Designing a minibinder against a bacterial nucleotidyltransferase domain

The target is a nucleotidyltransferase domain-containing protein from Bacillota, possibly one domain of a longer chain. Its site spans a helix, the following loop and neighbouring strands, and mixes charged side chains with hydrophobic ones. All structures here are predictions, and every binding outcome is computed from them rather than measured.

Target sequence: MNEKTALLDALRDGIVRLCAPCRIYVFNQKSSPSGEVTAVKLCVIVPGGDPRETESRLYVQLESDLPFDLLVYTQEEWDRLLQTRLSFARHIRETGRLLYAAD

Starting binder: SRRRRRRRRRLRRLLRAARRIPRLFRRRSARRGGGGSAAEEERRRWLLLAVYKAVEEVTAGDDSPEARALKAEIRRAMGSDYEAIKAANQ

Folding the sequences together gives this model.
């Protein structure tokens, strides 16, 4: 485990435990001059359910010392938005980094 | 006590959420090409309701000066949304 990403790794693991996502992208990250991650914005893609309930559960229940923002999409919603020009989903795909993928 | 420290940490996380939720939806709305304004407002309200409920739960068992101060900061961050949610949930 990389010490500089330890908080992000823990946040990732917490999200996986709480909602079993298909994928997680990082679409914004702040780091210290020494390379430690100090803030992130995440996009969490889940198999189904109500993304509003899932977002609420994550914001309320995650215990992380790393400042974060997140968005939740269902897989179906994500796939639809990827076909839309200028959508935020396409922006995330173009500029983001894959943090987690379920097999 | 450990319980009190855990409650304060939870309140600080909720304060961060209360401050960030409006910023996130402004950015999402601007980037989505404009078609989902009503749906995005519903998501915003849903998230703020969840924060409100969690704050009420934590502070029901903790009336310390520190918890009251954090609740006041959360109420200020939510602004008129806090009062509207409180009225609707009485």
């Amino acid at each position: 485990m990389n010490e500089k990403t330890a908080l992000l790794d823990a946040l990732r693991d917490g999200i996986v435990r709480l909602c079993a996502p298909c994928r997680i992208y990082v679409f914004n990250q702040k780091s210290s001059p020494s390379g430690e991650v100090t803030a992130v914005k995440l996009c969490v893609i889940v198999p189904g359910g109500d993304p509003r309930e899932t977002e609420s559960r994550l914001y309320v229940q995650l215990e992380s010392d790393l400042p974060f923002d997140l968005l939740v999409y269902t897989q179906e919603e994500w796939d639809r938005l990827l076909q839309t020009r200028l959508s935020f989903a396409r922006h995330i795909r173009e500029t983001g980094r894959l943090l987690y993928a379920a097999d | 006590s450990r319980r009190r420290r855990r409650r304060r940490r939870r309140l600080r996380r909720l304060l961060r959420a209360a401050r960030r939720i409006p910023r996130l939806f402004r950015r999402r709305s601007a980037r989505r090409g404009g078609g989902g304004s009503a749906a995005e407002e519903e998501r915003r309200r849903w998230l703020l309701l969840a924060v409100y409920k969690a704050v009420e739960e934590v502070t029901a068992g903790d009336d310390s000066p520190e918890a009251r101060a954090l609740k006041a900061e959360i109420r200020r961050a939510m602004g008129s949304d806090y009062e509207a949610i409180k009225a609707a949930n009485q």

The binder has 90 residues and meets the target through its first two helices. On helix 1, L14 rests on target V60 and R20 pairs with target D69. On helix 2, R43 pairs with target E55 and E77, while W46 and L47 lie against the target helix. Edits always refer to the binder. Each variant is made from, and compared with, the best design so far, called the template.

The first variant combines R28→I and W46→R, and predicted binding is weaker. In the template, R28 of helix 1 lies against target L71, while W46 touches target R52 and hydrogen bonds to S56. The variant has no reliable pose, so neither edit can be singled out.

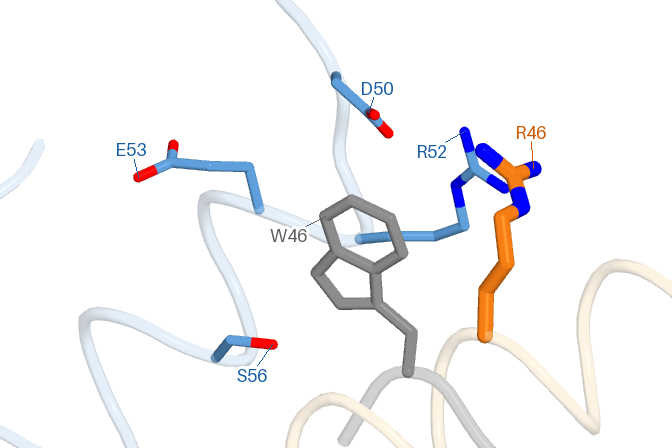
W46→R near target R52 and S56, with the variant laid onto the template's pose; the old side chain is gray, the new one orange and target residues blue. Throughout, dashed lines are the polar contacts of just the one model drawn; the description keeps to bonds found in a majority of the models.

L14→M leaves predicted binding about the same. Methionine is a more flexible hydrophobic replacement for the leucine on target V60, but its placement is uncertain, and the template stays.

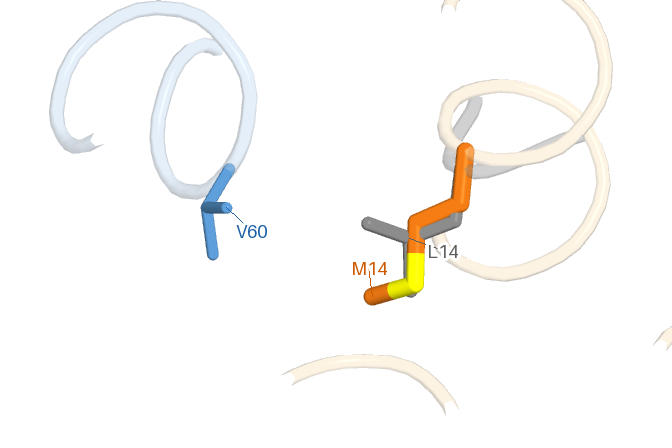
L14→M beside target V60.

With P22→E and W46→R, the modelled interaction gets much stronger. Position 22 has no steady target contact either way, though removing a proline may steady helix 1. R46 gives up tryptophan's hydrogen bond to target S56 and forms a salt bridge with E55, while lying against the like-charged R52. The pose shifts: binder R13 pairs with target E63, and binder R43 gains bonds to target Y59 and D69 as binder R20 leaves D69. The edits share the credit, and this variant becomes the template.

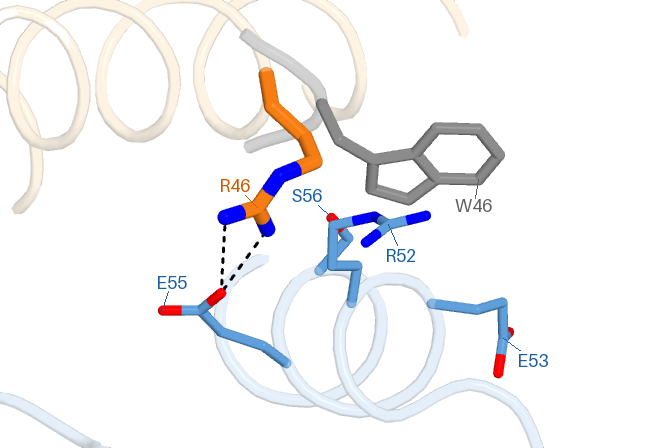
W46→R among target R52, E53, E55 and S56.

I21→V with R43→N is strongly disfavored by the calculation, and no dependable pose emerges. I21 only grazes target Y59, whereas R43 bridges target E55 and D69 and hydrogen bonds to Y59 and the L70 backbone. Short, neutral asparagine probably cannot replace that network, although the valine may also contribute.

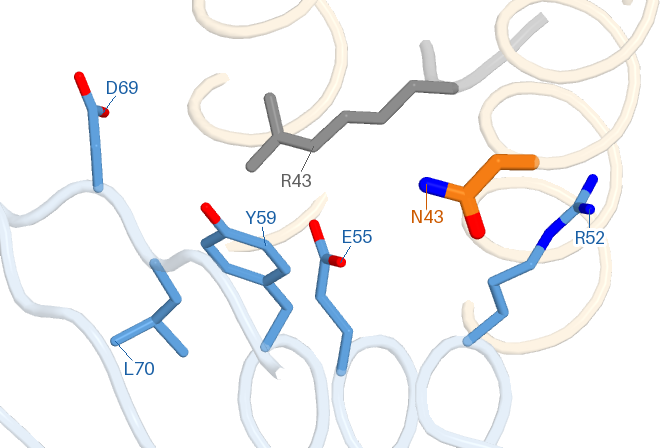
R43→N with target E55, Y59, D69 and L70.

R13→E with R28→V makes little difference to predicted binding. Position 13 loses its salt bridge to target E63 and its contact with Q61, while position 28 no longer holds a positive charge near target K41. A loss and a gain may cancel, or both may be minor. The template stays.

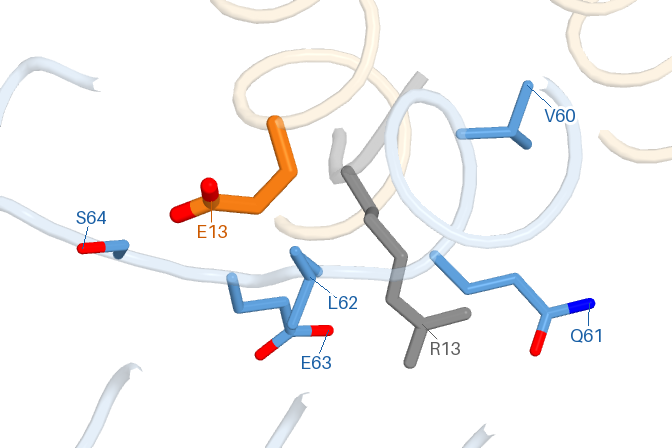
R13→E beside target Q61 and E63.

The pair R20→L and R46→A is predicted to weaken binding. Alanine loses arginine's hold on target R52 and E55. The binder docks differently, with position 20 moving from target F68 to E55, S56 and Y59, and these new contacts apparently do not compensate.

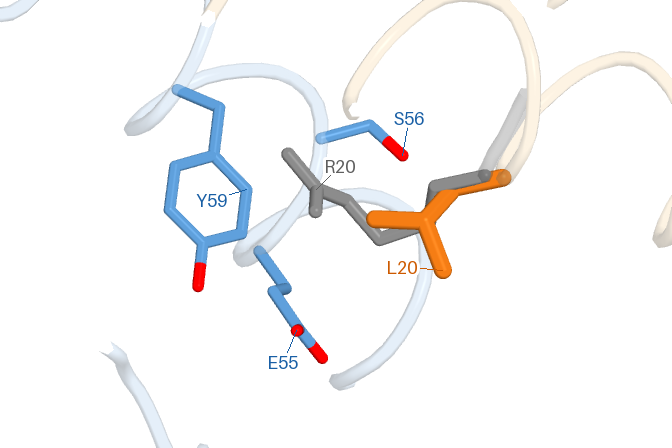
R20→L near target E55, S56 and Y59, with the old binder laid onto the new pose.

For A50→S, on helix 2, predicted binding is weaker. Alanine just brushes target S56 and V60. Serine adds a hydrogen bond to S56, and binder E42 gains a salt bridge to target R52. The contacts do not explain the result, a reminder that extra bonds need not improve a design.

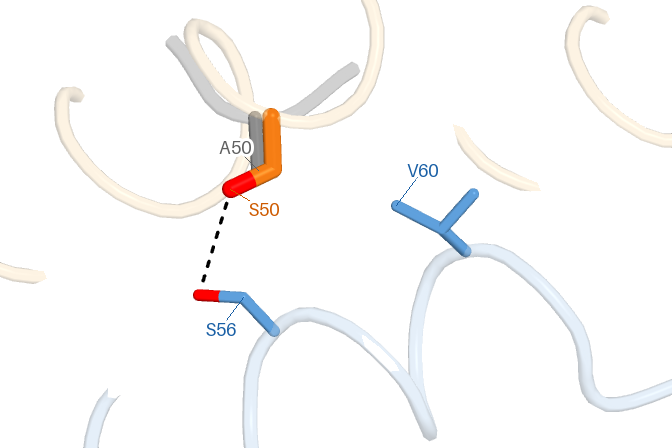
A50→S facing target S56 and V60.

R43→M makes the modelled interaction much weaker. Methionine still touches target E55 and Y59 but makes none of arginine's salt bridges or hydrogen bonds. Binder L47 also loses target E55, and binder R27 and R31 approach target lysines. This single edit suggests that position 43 needs a charged, hydrogen-bonding tip as well as length.

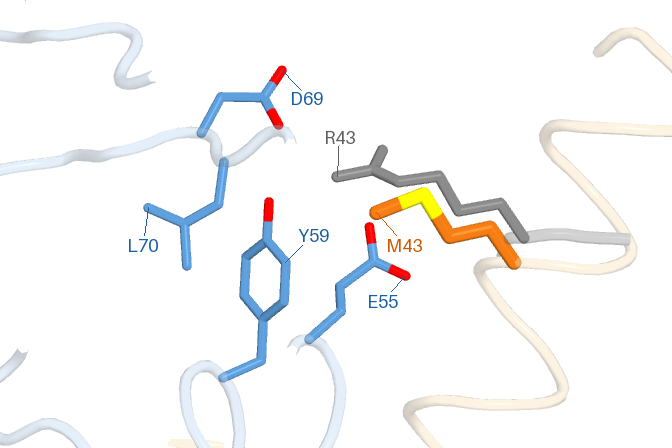
R43→M among target E55, Y59, D69 and L70.

R13→P with R75→A is favored by the calculation. Proline keeps a contact with target E63 but loses the salt bridge, and position 75, on helix 3, has no steady contact before or after. Elsewhere, binder R20 gains a hydrogen bond to the target L62 backbone and binder I21 settles on target Y59, though binder R31 nears target K41. Helix 1 may simply sit better. Both edits enter the template, their separate effects unknown.

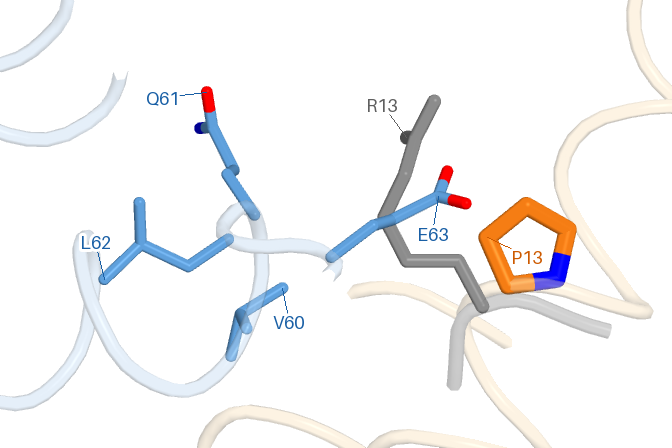
R13→P beside target Q61, L62 and E63.

With R28→I alone, predicted binding is stronger, and the edit is carried forward. Arginine paired with target D69 but also sat near K41; isoleucine only skims D69, and binder P13 loosens from target E63. Relief of repulsion may outweigh the lost salt bridge in this pose. The same edit was disfavored alongside W46→R in the starting binder, so the surrounding sequence evidently matters.

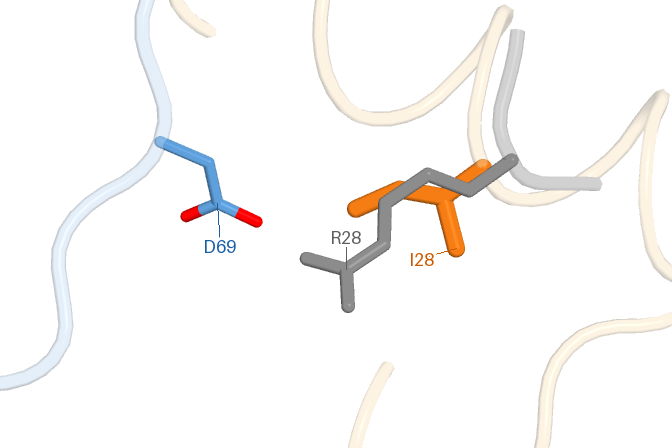
R28→I next to target D69.

R20→K is predicted to weaken binding greatly, and the pose becomes uncertain. Arginine hydrogen bonds to the target L62 backbone and lies against F68. Lysine keeps the charge, so the likely loss is the reach and flat shape of the guanidinium group.

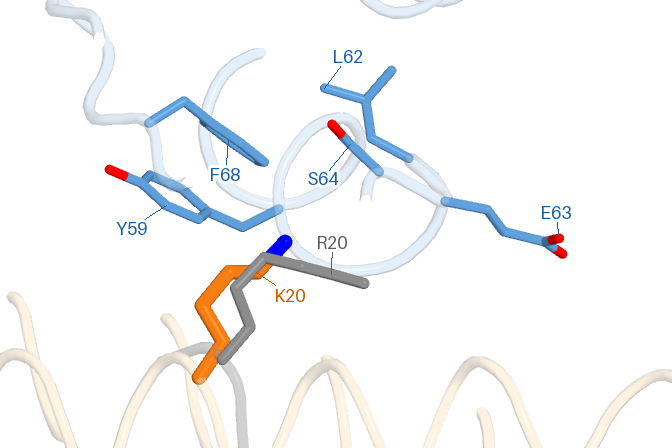
R20→K near target L62 and F68.

After R46→E and A88→L, the modelled interaction is far weaker, with no settled pose. A88, on helix 4, has no steady target contact. R46 pairs with target E55 and by now also hydrogen bonds to the R52 backbone. Glutamate would put a negative charge beside E55, making it the likelier cause, though it is not tested alone.

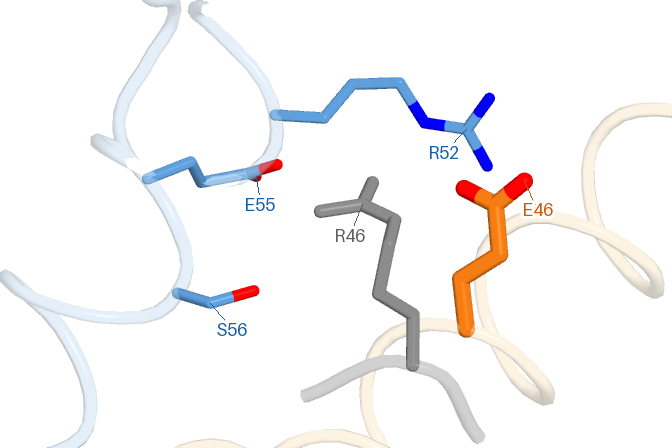
R46→E near target R52, E55 and S56, with the variant laid onto the template's pose.

The calculation strongly disfavors the pair R16→F and R27→E. On helix 1, phenylalanine forfeits arginine's salt bridge to target E63. Position 27, previously just brushing target P67 and F68, gains a salt bridge to K41. The pose shifts, however, and binder A17 and R20 lose target V60 and the L62 backbone, respectively. The new charge pair seems a poor trade.

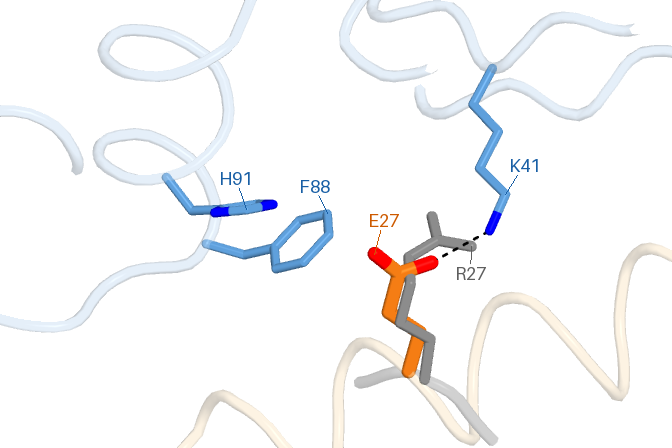
R27→E with target K41, F88 and H91, with the old binder laid onto the new pose.

R31→E with L47→R gives much weaker predicted binding and no trustworthy pose. Glutamate might be expected to suit target K30 and K41, which sit near binder R31. But L47 fits against target E55, S56 and Y59, where a long, charged side chain may disrupt packing. The two effects cannot be separated.

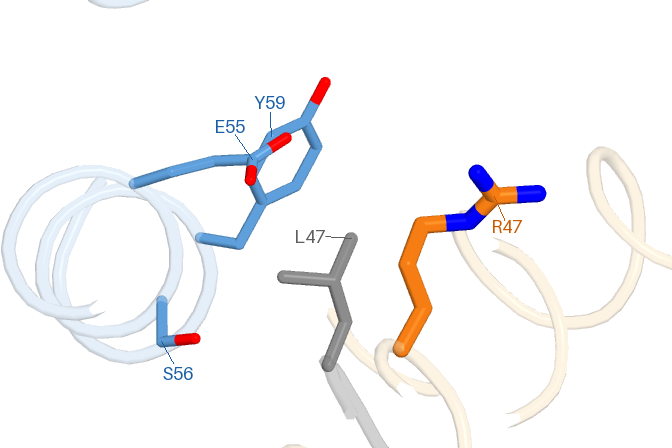
L47→R near target E55, S56 and Y59, with the variant laid onto the template's pose.

With R20→M and L47→F, the modelled interaction weakens sharply, again without a clear pose. Methionine cannot donate arginine's hydrogen bond to the target L62 backbone, and phenylalanine may be too bulky for leucine's place. Either could be responsible.

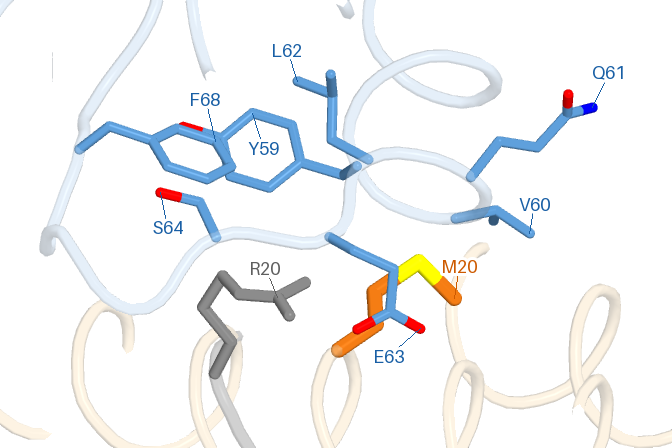
R20→M near target L62 and F68, with the variant laid onto the template's pose.

P13→Y with R31→V is predicted to weaken binding greatly. Tyrosine covers target E63 and S64, where proline made only slight contact, and valine removes the positive charge near target K30 and K41. Binder L14 and E42 gain contacts, while binder R27 moves near target K41. These mostly attractive changes do not account for the outcome.

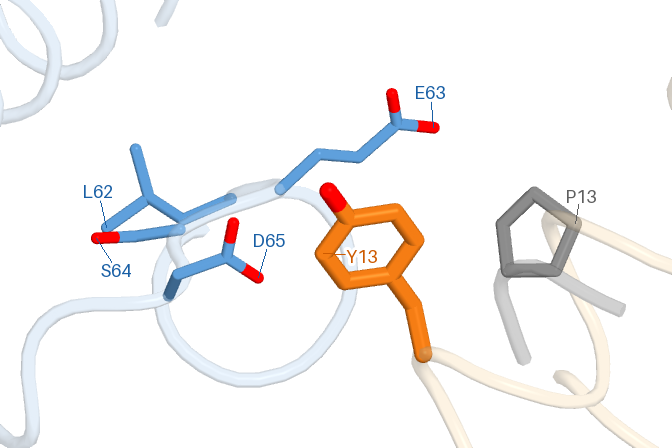
P13→Y beside target E63 and S64.

For L24→Y, on helix 1, predicted binding is much weaker. Leucine touches target Y59 and D69, but tyrosine keeps only D69. Binder A17 also leaves target V60, although binder P13 regains target E63. The larger ring probably prevents close seating against the target helix.

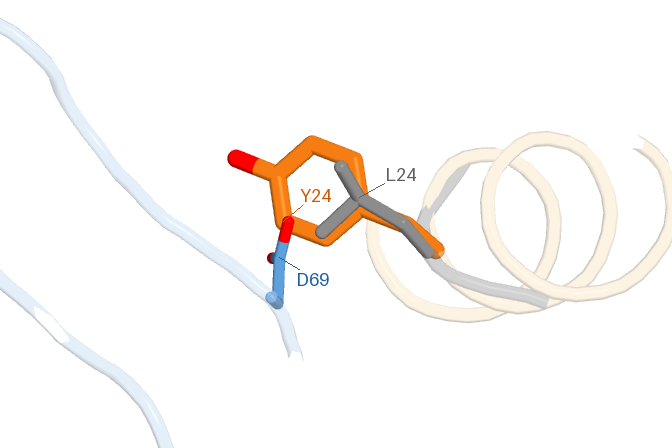
L24→Y next to target D69, with the old binder laid onto the new pose.

R46→S with A50→I is heavily disfavored by the calculation, and the pose is unresolved. Serine cannot pair with target E55 as arginine does, and isoleucine may crowd target S56 and V60. Neither explanation is isolated.

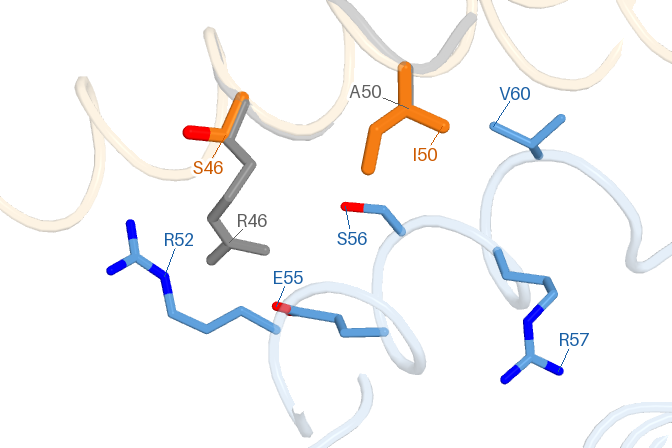
R46→S and A50→I near target R52, E55, S56 and V60, with the variant laid onto the template's pose.

L47→V makes the modelled interaction far weaker, leaving no reliable pose. Valine is shorter, branches close to the backbone and suits helices less well, so it probably cannot reproduce leucine's fit against target E55, S56 and Y59.

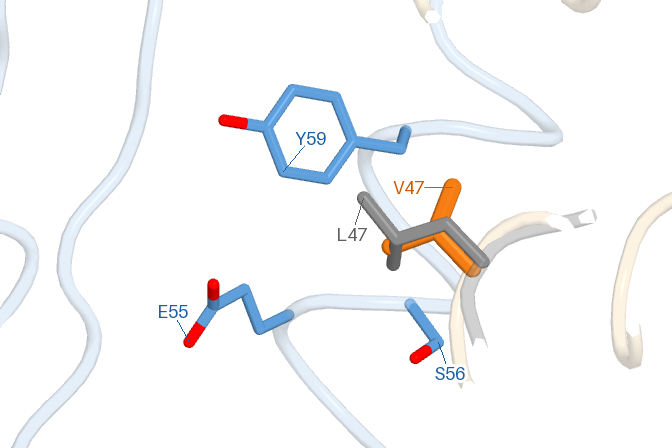
L47→V facing target E55, S56 and Y59.

The best design carries R13→P, P22→E, R28→I, W46→R and R75→A. Its predicted binding is much stronger than that of the starting binder, and its interface is modelled with confidence.

Final binder: SRRRRRRRRRLRPLLRAARRIERLFRRISARRGGGGSAAEEERRRRLLLAVYKAVEEVTAGDDSPEARALKAEIARAMGSDYEAIKAANQ

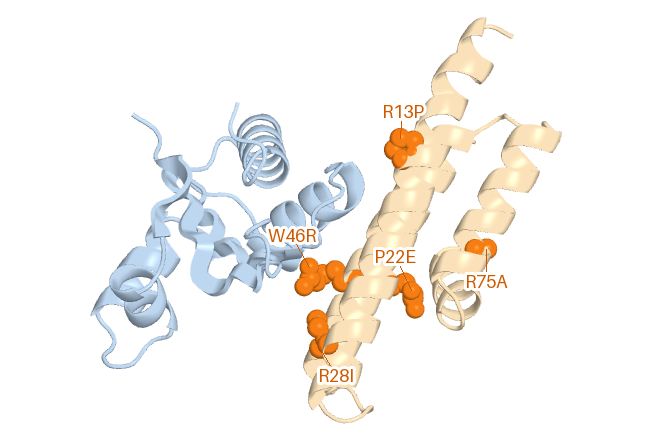
The whole final complex, with the target pale blue, the binder pale orange and side chains that differ from the start as orange spheres.

The predictions favor arginines that reach the target's acidic groups and backbone, set around a snug hydrophobic centre. Binder R43 ties together target E55, D69, Y59 and L70, and binder R20 holds target L62 and F68, where even lysine is disfavored. Binder R46 at target E55 and R16 at target E63 add salt bridges, though their evidence comes from paired edits. In the centre, the calculation prefers leucine at binder positions 24 and 47, flanking target Y59, and alanine at 50. Binder I21 and A17 complete the packing on target Y59 and V60, and isoleucine is preferred to arginine at binder position 28 in this pose.

The predictions argue against removing the key arginines, resizing the central leucines, or chasing an extra hydrogen bond or salt bridge at the expense of the overall fit.